Mutating a minibinder against a Kalanchoe BAH domain

The starting design is a 93-residue minibinder that lays two helices against a BAH domain-containing protein from Kalanchoe fedtschenkoi. All structures and outcomes here are computed, and none has been confirmed by experiment.

Target: MARRNNAAASSRQVLESLTISYDSININIKVGDDILLKPPRGLAPYVAKVTELTTDCKRGKNNNVQIRGQWYYRPEDAKGGRRSFHGKNELFLSNHVDTQSPESVEGKCKVHTFEEYLELDEVEDTDYFYRLKYDPITQGFDPDRLEV

Starting binder: QKYTFSPEALRRLAISFVLLFLKERAREYSEEDILEILEEIIQDLLNEADEFIDNIFGIYMSEEELEELKEFMREFFENLLEIARRLKAEESQ

Modelled complex:
Amino acid sequence: MARRNNAAASSRQVLESLTISYDSININIKVGDDILLKPPRGLAPYVAKVTELTTDCKRGKNNNVQIRGQWYYRPEDAKGGRRSFHGKNELFLSNHVDTQSPESVEGKCKVHTFEEYLELDEVEDTDYFYRLKYDPITQGFDPDRLEV
Amino acid sequence: QKYTFSPEALRRLAISFVLLFLKERAREYSEEDILEILEEIIQDLLNEADEFIDNIFGIYMSEEELEELKEFMREFFENLLEIARRLKAEESQ
Repeated sequence: MARRNNAAASSRQVLESLTISYDSININIKVGDDILLKPPRGLAPYVAKVTELTTDCKRGKNNNVQIRGQWYYRPEDAKGGRRSFHGKNELFLSNHVDTQSPESVEGKCKVHTFEEYLELDEVEDTDYFYRLKYDPITQGFDPDRLEV
Repeated sequence: QKYTFSPEALRRLAISFVLLFLKERAREYSEEDILEILEEIIQDLLNEADEFIDNIFGIYMSEEELEELKEFMREFFENLLEIARRLKAEESQ
């Protein structure tokens, strides 16, 4: 009797969540979370919003897990560089989407809208915000609307 | 729908620079220190307003439209600077 493993093995499945270990700490990642990714030596972590989690799930075990992320840019990495009107924890939301390995993740953060950021009682080192959108191809900015 | 900037939206954007500074710096400085440097920060924003407008809006607008935004932003920061100077003077009384 032939098994239908080949058809199922060729399909990627969507995950609701993923738990990874970094420095003996478990990190639970869901779509919509903001994550910190390992940078080149001496640089600040990269930041991305998780848009999709996928796997080649076989017999209930995750295999070849992929994290699709929407990139945030630091002012230092965008056209014009960091300027005096940029916040310390300011990021630009970009339209750049990429796929990352779970091994690249080193933590979670929270990227707020500007209004959410202003409402925080205490700002942690992992609280970021954006008020501008950035296209790394055109190197153009599109300000986020403050009137919601 | 097409992207549109109203004078009110531009005022909110300009105010956002001051609000951001206050939000981020209030936790690093005493309240007294924040008031002493407020004028300096608004002056820095005023000095960079033209470049900010170019960087953000330059690919979307004509030079004439950009100049109108620059004049608006400069006037807005000049008004904030005057307010900051009044606040410093009132603190000294």

On binder helix 1, Leu19, Leu20 and Lys23 cover a patch around target Phe114, Tyr117 and Leu118. Helix 2 runs from target Arg83 toward Phe141 and Pro143, and both helices touch target Phe85. Each trial mutates the incumbent, the best binder so far.

Trial 1. Is the Glu48Gln variant predicted to bind worse than the starting design? Result: No, better, and it becomes the incumbent. This helix 2 residue gives up its salt bridge to target Arg83 but keeps its hydrogen bond to target Ser84, which needs no charge. Binder Phe57 and Tyr60 gain contacts with target Leu146 and Pro143, respectively, which may contribute.

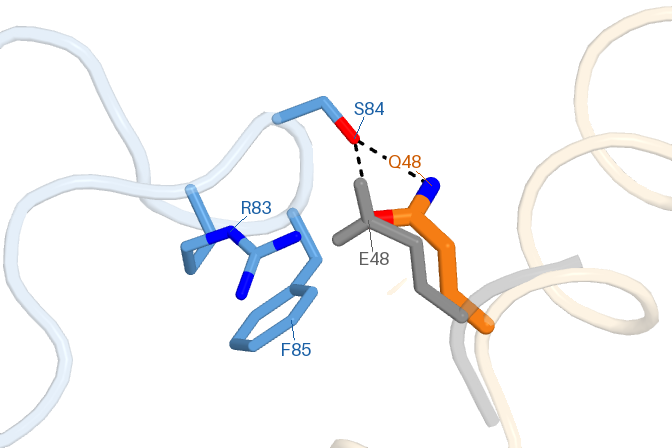
Glu48Gln near target Arg83, Ser84 and Phe85, with the old side chain gray, the new one orange and target residues blue. These views use one predicted model apiece and draw its polar contacts as dashes; the text goes by what most predictions agree on, which may be fewer bonds.

Trial 2. How does Lys23Arg/Glu24Ile/Tyr60Phe stack up against the incumbent on predicted binding? Result: Far behind it. The variant cannot be placed reliably. All three original side chains hydrogen-bond to the target backbone, which isoleucine and phenylalanine side chains cannot do, though no mutation can be singled out.

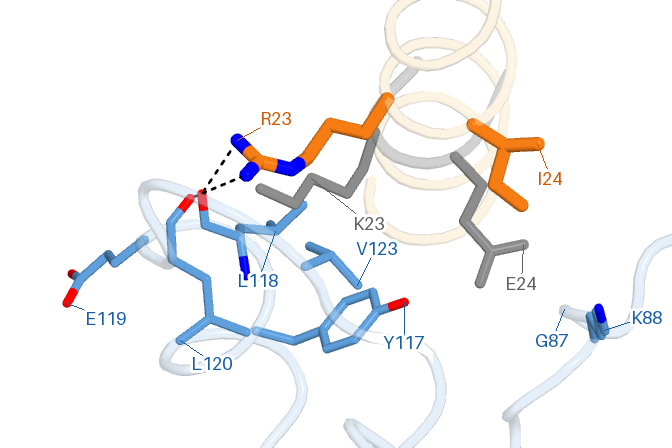
Lys23Arg and Glu24Ile near target Lys88, Tyr117 and Leu118.

Trial 3. Could Leu13Glu give the binder a tighter modelled hold? Result: No, a far looser one. No dependable bound arrangement emerges. Leu13, on helix 1, only grazes target Leu132, so lost contact explains little; a charge in hydrophobic surroundings may be the problem.

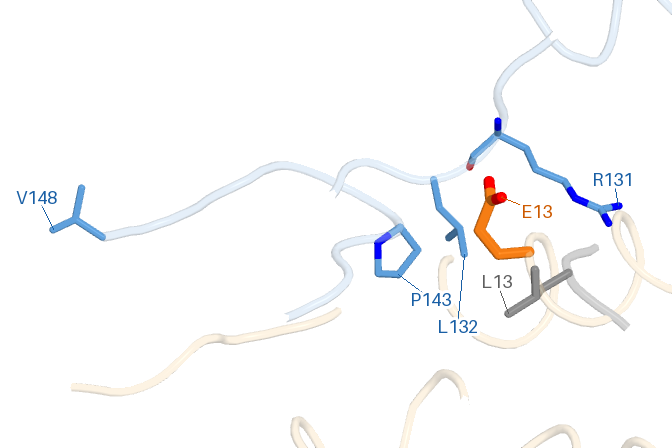
Leu13Glu near target Arg131, Leu132 and Pro143.

Trial 4. Is Ser16Ala/Arg27Ile/Phe52Arg expected to bind worse than the incumbent? Result: Yes, far worse. The binder's placement becomes uncertain. Alanine lacks the hydroxyl that bonds to target Arg131, and Arg52 puts a charge where a ring met target Phe85. Either could matter, while binder Arg27 has no stable contact to lose.

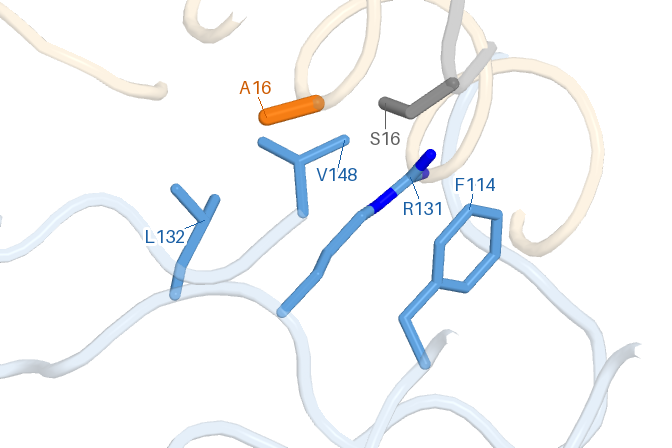
Ser16Ala, overlaid on the earlier pose, near target Phe114 and Arg131.

Trial 5. How does Phe17His/Leu19Val/Leu20Lys compare on predicted binding? Result: Far behind the incumbent. No convincing complex forms. Binder Phe17 normally rests against target Phe85 and Arg131, and the leucines cover target Phe114, Leu118 and Phe129. Making this face of helix 1 more polar probably suits that largely greasy surface poorly.

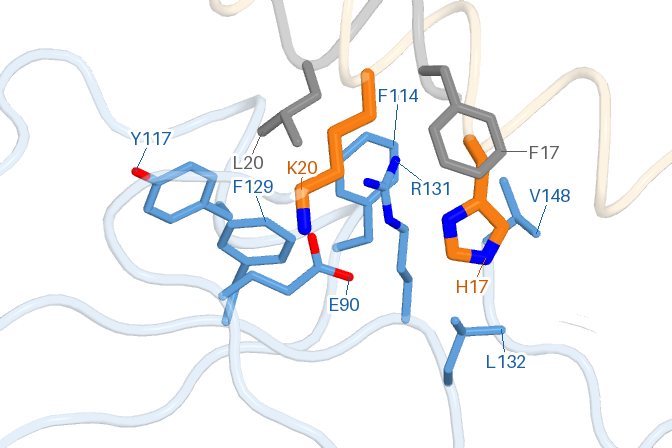
Leu20Lys and Phe17His, overlaid on the earlier pose, near target Phe114, Phe129 and Arg131.

Trial 6. Could Tyr3Glu/Gln48Glu/Ile56Val tighten the predicted hold? Result: No, it loosens. Binder loop position 3 loses its ring's contact with target Pro143, a plausible cost. Glu48 keeps the bond to target Ser84, and Val56 touches target Phe141 more than isoleucine did.

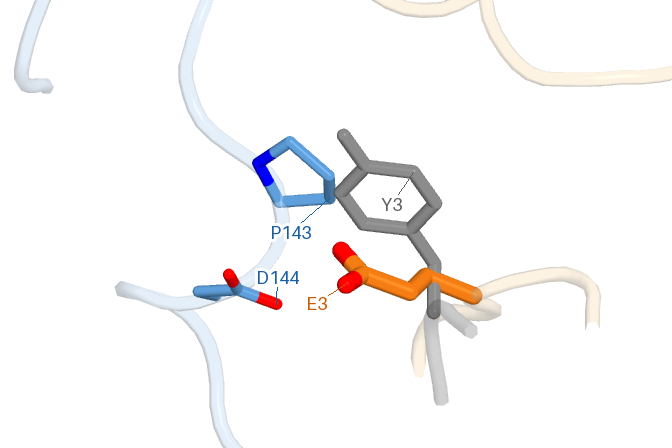
Tyr3Glu near target Pro143 and Asp144.

Trial 7. Is Arg12Asn/Glu51Asp/Asn55Tyr predicted to bind worse than the incumbent? Result: No, better, and all three mutations carry forward. On helix 2, Asn55 only brushes the target, whereas Tyr55 lies against target Lys79, Arg83, Phe85, His86 and Phe141, hydrogen-bonding to His86 and, through its own backbone, Lys79. Asp51 retains the salt bridge to target Arg83, and binder position 12 remains unengaged. The ring filling this site is a likely explanation, but it is not tested alone.

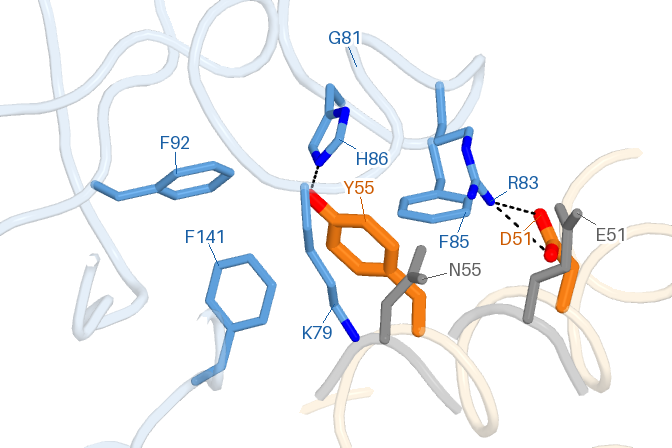
Asn55Tyr and Glu51Asp near target Arg83, Phe85, His86 and Phe141.

Trial 8. Where does Phe5Tyr/Gln48Ala/Tyr60Glu stand on computed binding? Result: Roughly level, so the incumbent stays. Hydrogen bonds to target Ser84 and Phe141 disappear, as does loop position 5's contact with target Leu146. The contacts do not explain why this costs so little.

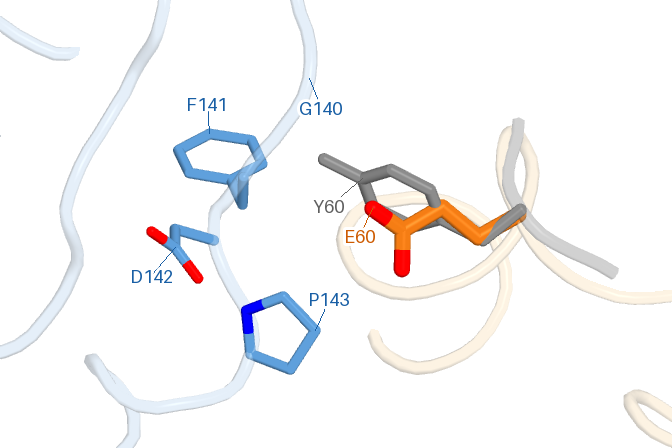
Tyr60Glu near target Gly140, Phe141 and Pro143.

Trial 9. Could Leu10Met/Phe17Trp/Leu19Asn give a tighter modelled hold? Result: No, it stays similar, and none is kept. Trp17 preserves aromatic contact with target Phe85 and adds a hydrogen bond to its backbone. Asn19 nearly lets go of target Leu118, and Met10 makes no lasting contact. Gains and losses may cancel.

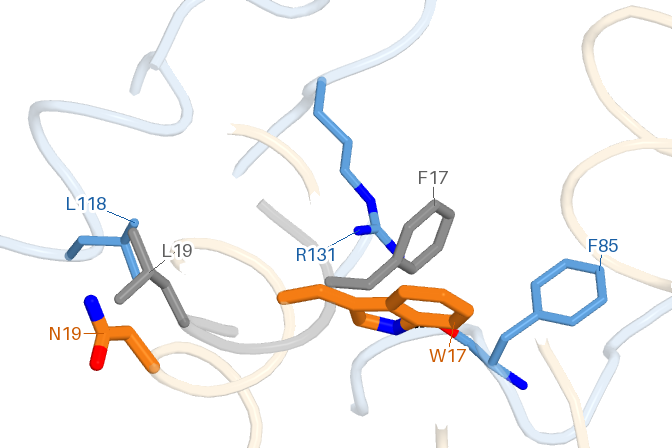
Phe17Trp and Leu19Asn near target Phe85, Leu118 and Arg131.

Trial 10. Is Leu20Phe expected to bind worse than the incumbent? Result: No, they are comparable, and leucine stays. The ring keeps contact with target Gly87, Phe114 and Phe129 and adds Tyr117, but binder Glu24 loses target Gly87 and Lys88. The patch seems to accept more bulk at a neighbor's expense.

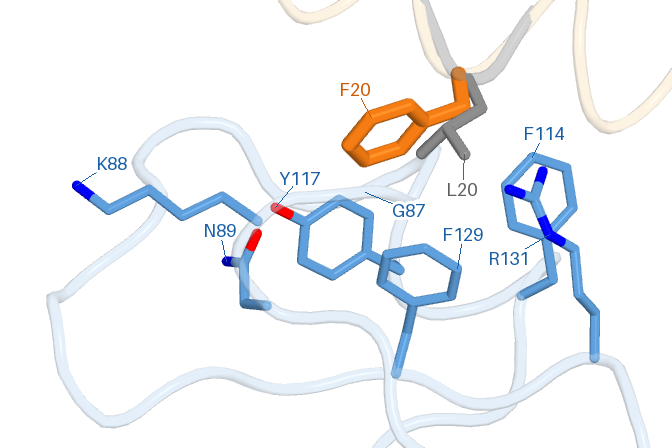
Leu20Phe near target Phe114, Tyr117 and Phe129.

Trial 11. How does Gln48Glu measure up on predicted binding? Result: Roughly level, and glutamine stays. Both side chains hydrogen-bond to target Ser84. Since this reverses trial 1 without a clear penalty, glutamine's earlier advantage may depend on the surrounding binder residues.

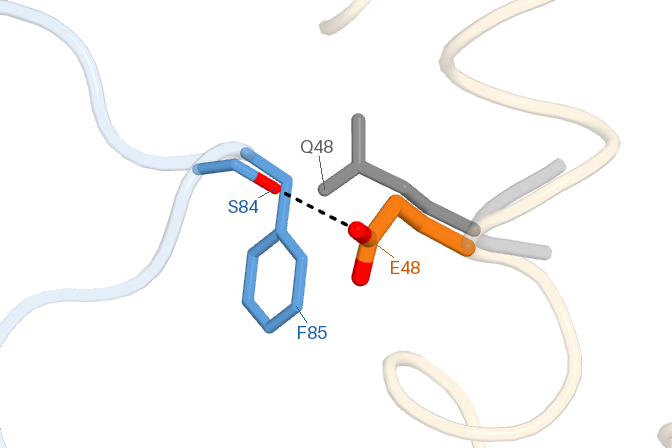
Gln48Glu near target Ser84 and Phe85.

Trial 12. Could Leu10Met/Leu13Ile/Phe21Leu strengthen the computed hold? Result: No, it weakens. Phe21, on helix 1, leans on target Phe85 and His86, while Leu21 merely skims target Ser84. That loss may matter, although the other two mutations, which make no stable target contact, could disturb the binder's own packing.

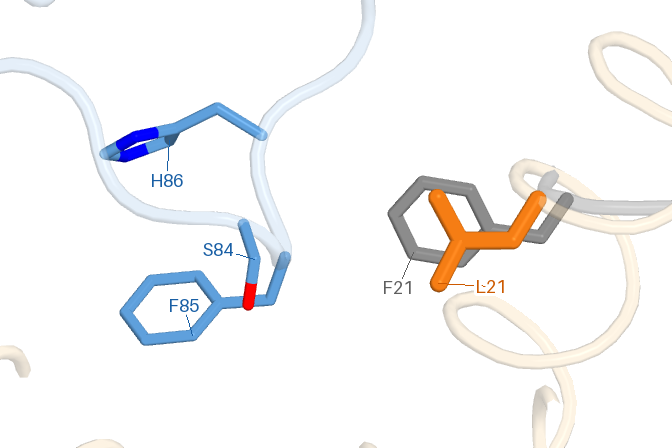
Phe21Leu near target Ser84, Phe85 and His86.

Trial 13. Is Phe21Met predicted to bind worse than the incumbent? Result: No, about equally, and phenylalanine stays. Methionine loses target His86 but still reaches target Phe85, suggesting that a long, flexible hydrophobic chain can stand in for the ring.

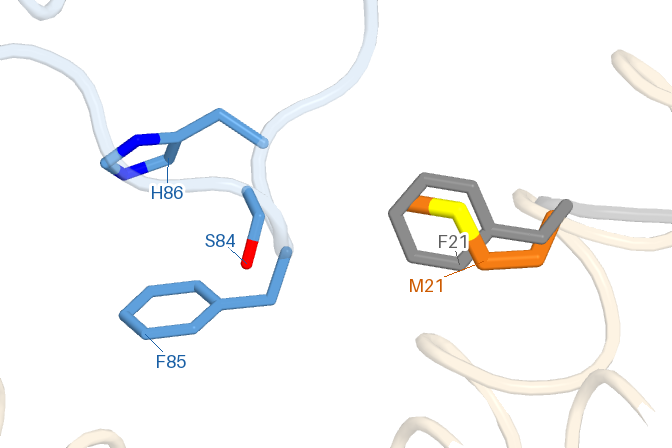
Phe21Met near target Ser84, Phe85 and His86.

Trial 14. How does Arg27Gln/Ile34Pro/Ile59Val stack up on predicted binding? Result: Ahead, making it the new incumbent. Binder position 27 trades a salt bridge with target Glu122 for contact with target Val123. Val59 still sits against target Gly140, and Pro34, on helix 2, has no regular target contact. Binder Ser16 regains a backbone hydrogen bond to target Arg131, while Tyr55 loses target Lys79 and Ile56 loses target Phe141. These mixed changes identify no single cause.

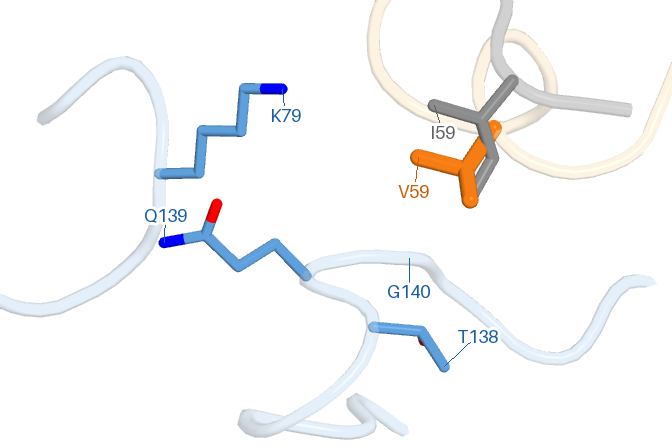
Ile59Val near target Thr138, Gln139 and Gly140.

Trial 15. Could Glu8Lys/Arg11Tyr/Ile56Val give a tighter predicted hold? Result: No, a looser one. Binder positions 8 and 11 hardly engage the target, and Val56 still meets target Leu132. Binder Ser16 loses its backbone bond to target Arg131, while Gln48 gains a bond to target Phe85, leaving the cause unclear. Ile56Val also features in trial 6, which makes it suspect without isolating it.

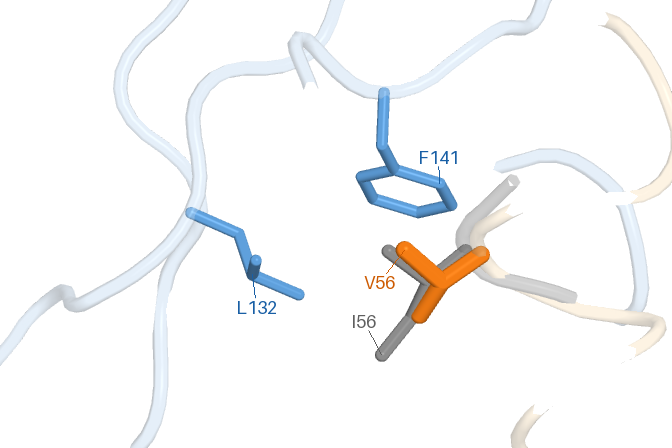
Ile56Val near target Leu132 and Phe141.

Trial 16. Is Phe17Asp/Lys23Val/Tyr55Trp expected to bind worse than the incumbent? Result: Yes, far worse. The variant finds no trustworthy position. Asp17 brings charge beside target Phe85, Val23 cannot reproduce lysine's bonds to the backbone of target Leu118 and Leu120, and Trp55 may overfill tyrosine's site. Any of these could contribute.

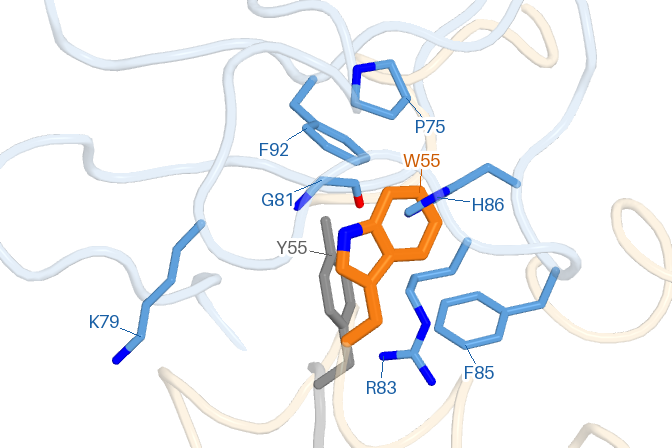
Tyr55Trp, overlaid on the earlier pose, near target Arg83, Phe85, His86 and Phe92.

Trial 17. How does Asn12Tyr/Glu24Phe/Gln27Asn compare on modelled binding? Result: Far behind the incumbent. Phe24 touches target Lys88 and Tyr117 but cannot make glutamate's hydrogen bond, the shorter Asn27 scarcely reaches target Val123, and binder Tyr12 stays unengaged. Trial 10 loses the same bond with no clear penalty, so that loss alone seems insufficient.

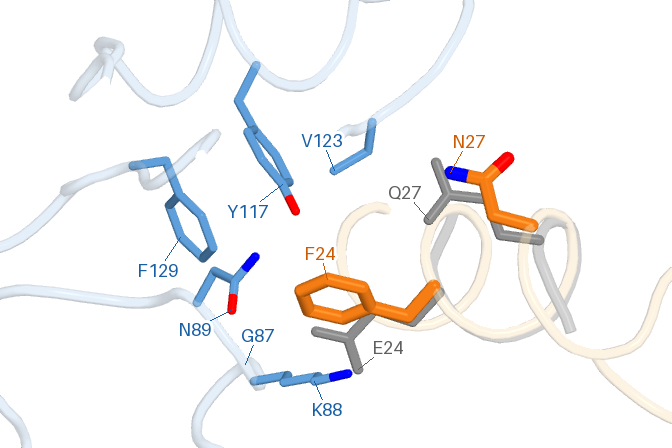
Glu24Phe and Gln27Asn near target Lys88, Tyr117 and Val123.

The best design overall comes from trial 14 and is predicted to bind far better than the start. It carries Arg12Asn/Arg27Gln/Ile34Pro/Glu48Gln/Glu51Asp/Asn55Tyr/Ile59Val.

Final binder: QKYTFSPEALRNLAISFVLLFLKERAQEYSEEDPLEILEEIIQDLLNQADDFIDYIFGVYMSEEELEELKEFMREFFENLLEIARRLKAEESQ

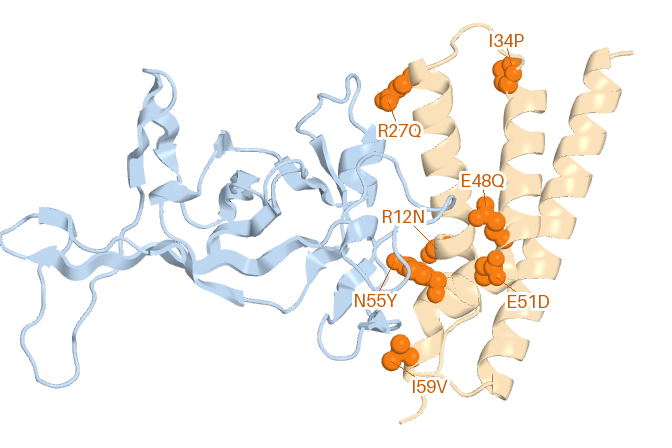
The final complex, with the target pale blue, the binder pale orange and side chains that differ from the start as orange spheres.

What does this target want from a binder? The predictions favor hydrophobic cover over two patches. Around target Phe85, they favor aromatic residues at binder positions 17, 21, 52 and 55, with methionine tolerated at 21 and tyrosine at 55 adding a hydrogen bond. Against target Phe114 and Phe129, binder position 20 accepts leucine or phenylalanine.

Around these patches, the favored design keeps polar partners: binder Ser16 for target Arg131, binder Lys23 and Glu24 for the target backbone, and binder Asp51 for target Arg83. It also retains binder Tyr3 and Ile56, while positions 48 and 60 appear more forgiving.

The clearest thing to avoid is glutamate at binder position 13, despite leucine's sparse contacts there. The predictions also disfavor combinations that put charges at binder positions 17, 20 or 52, or nonpolar side chains at 23 or 24, although those warnings rest on mutations made together.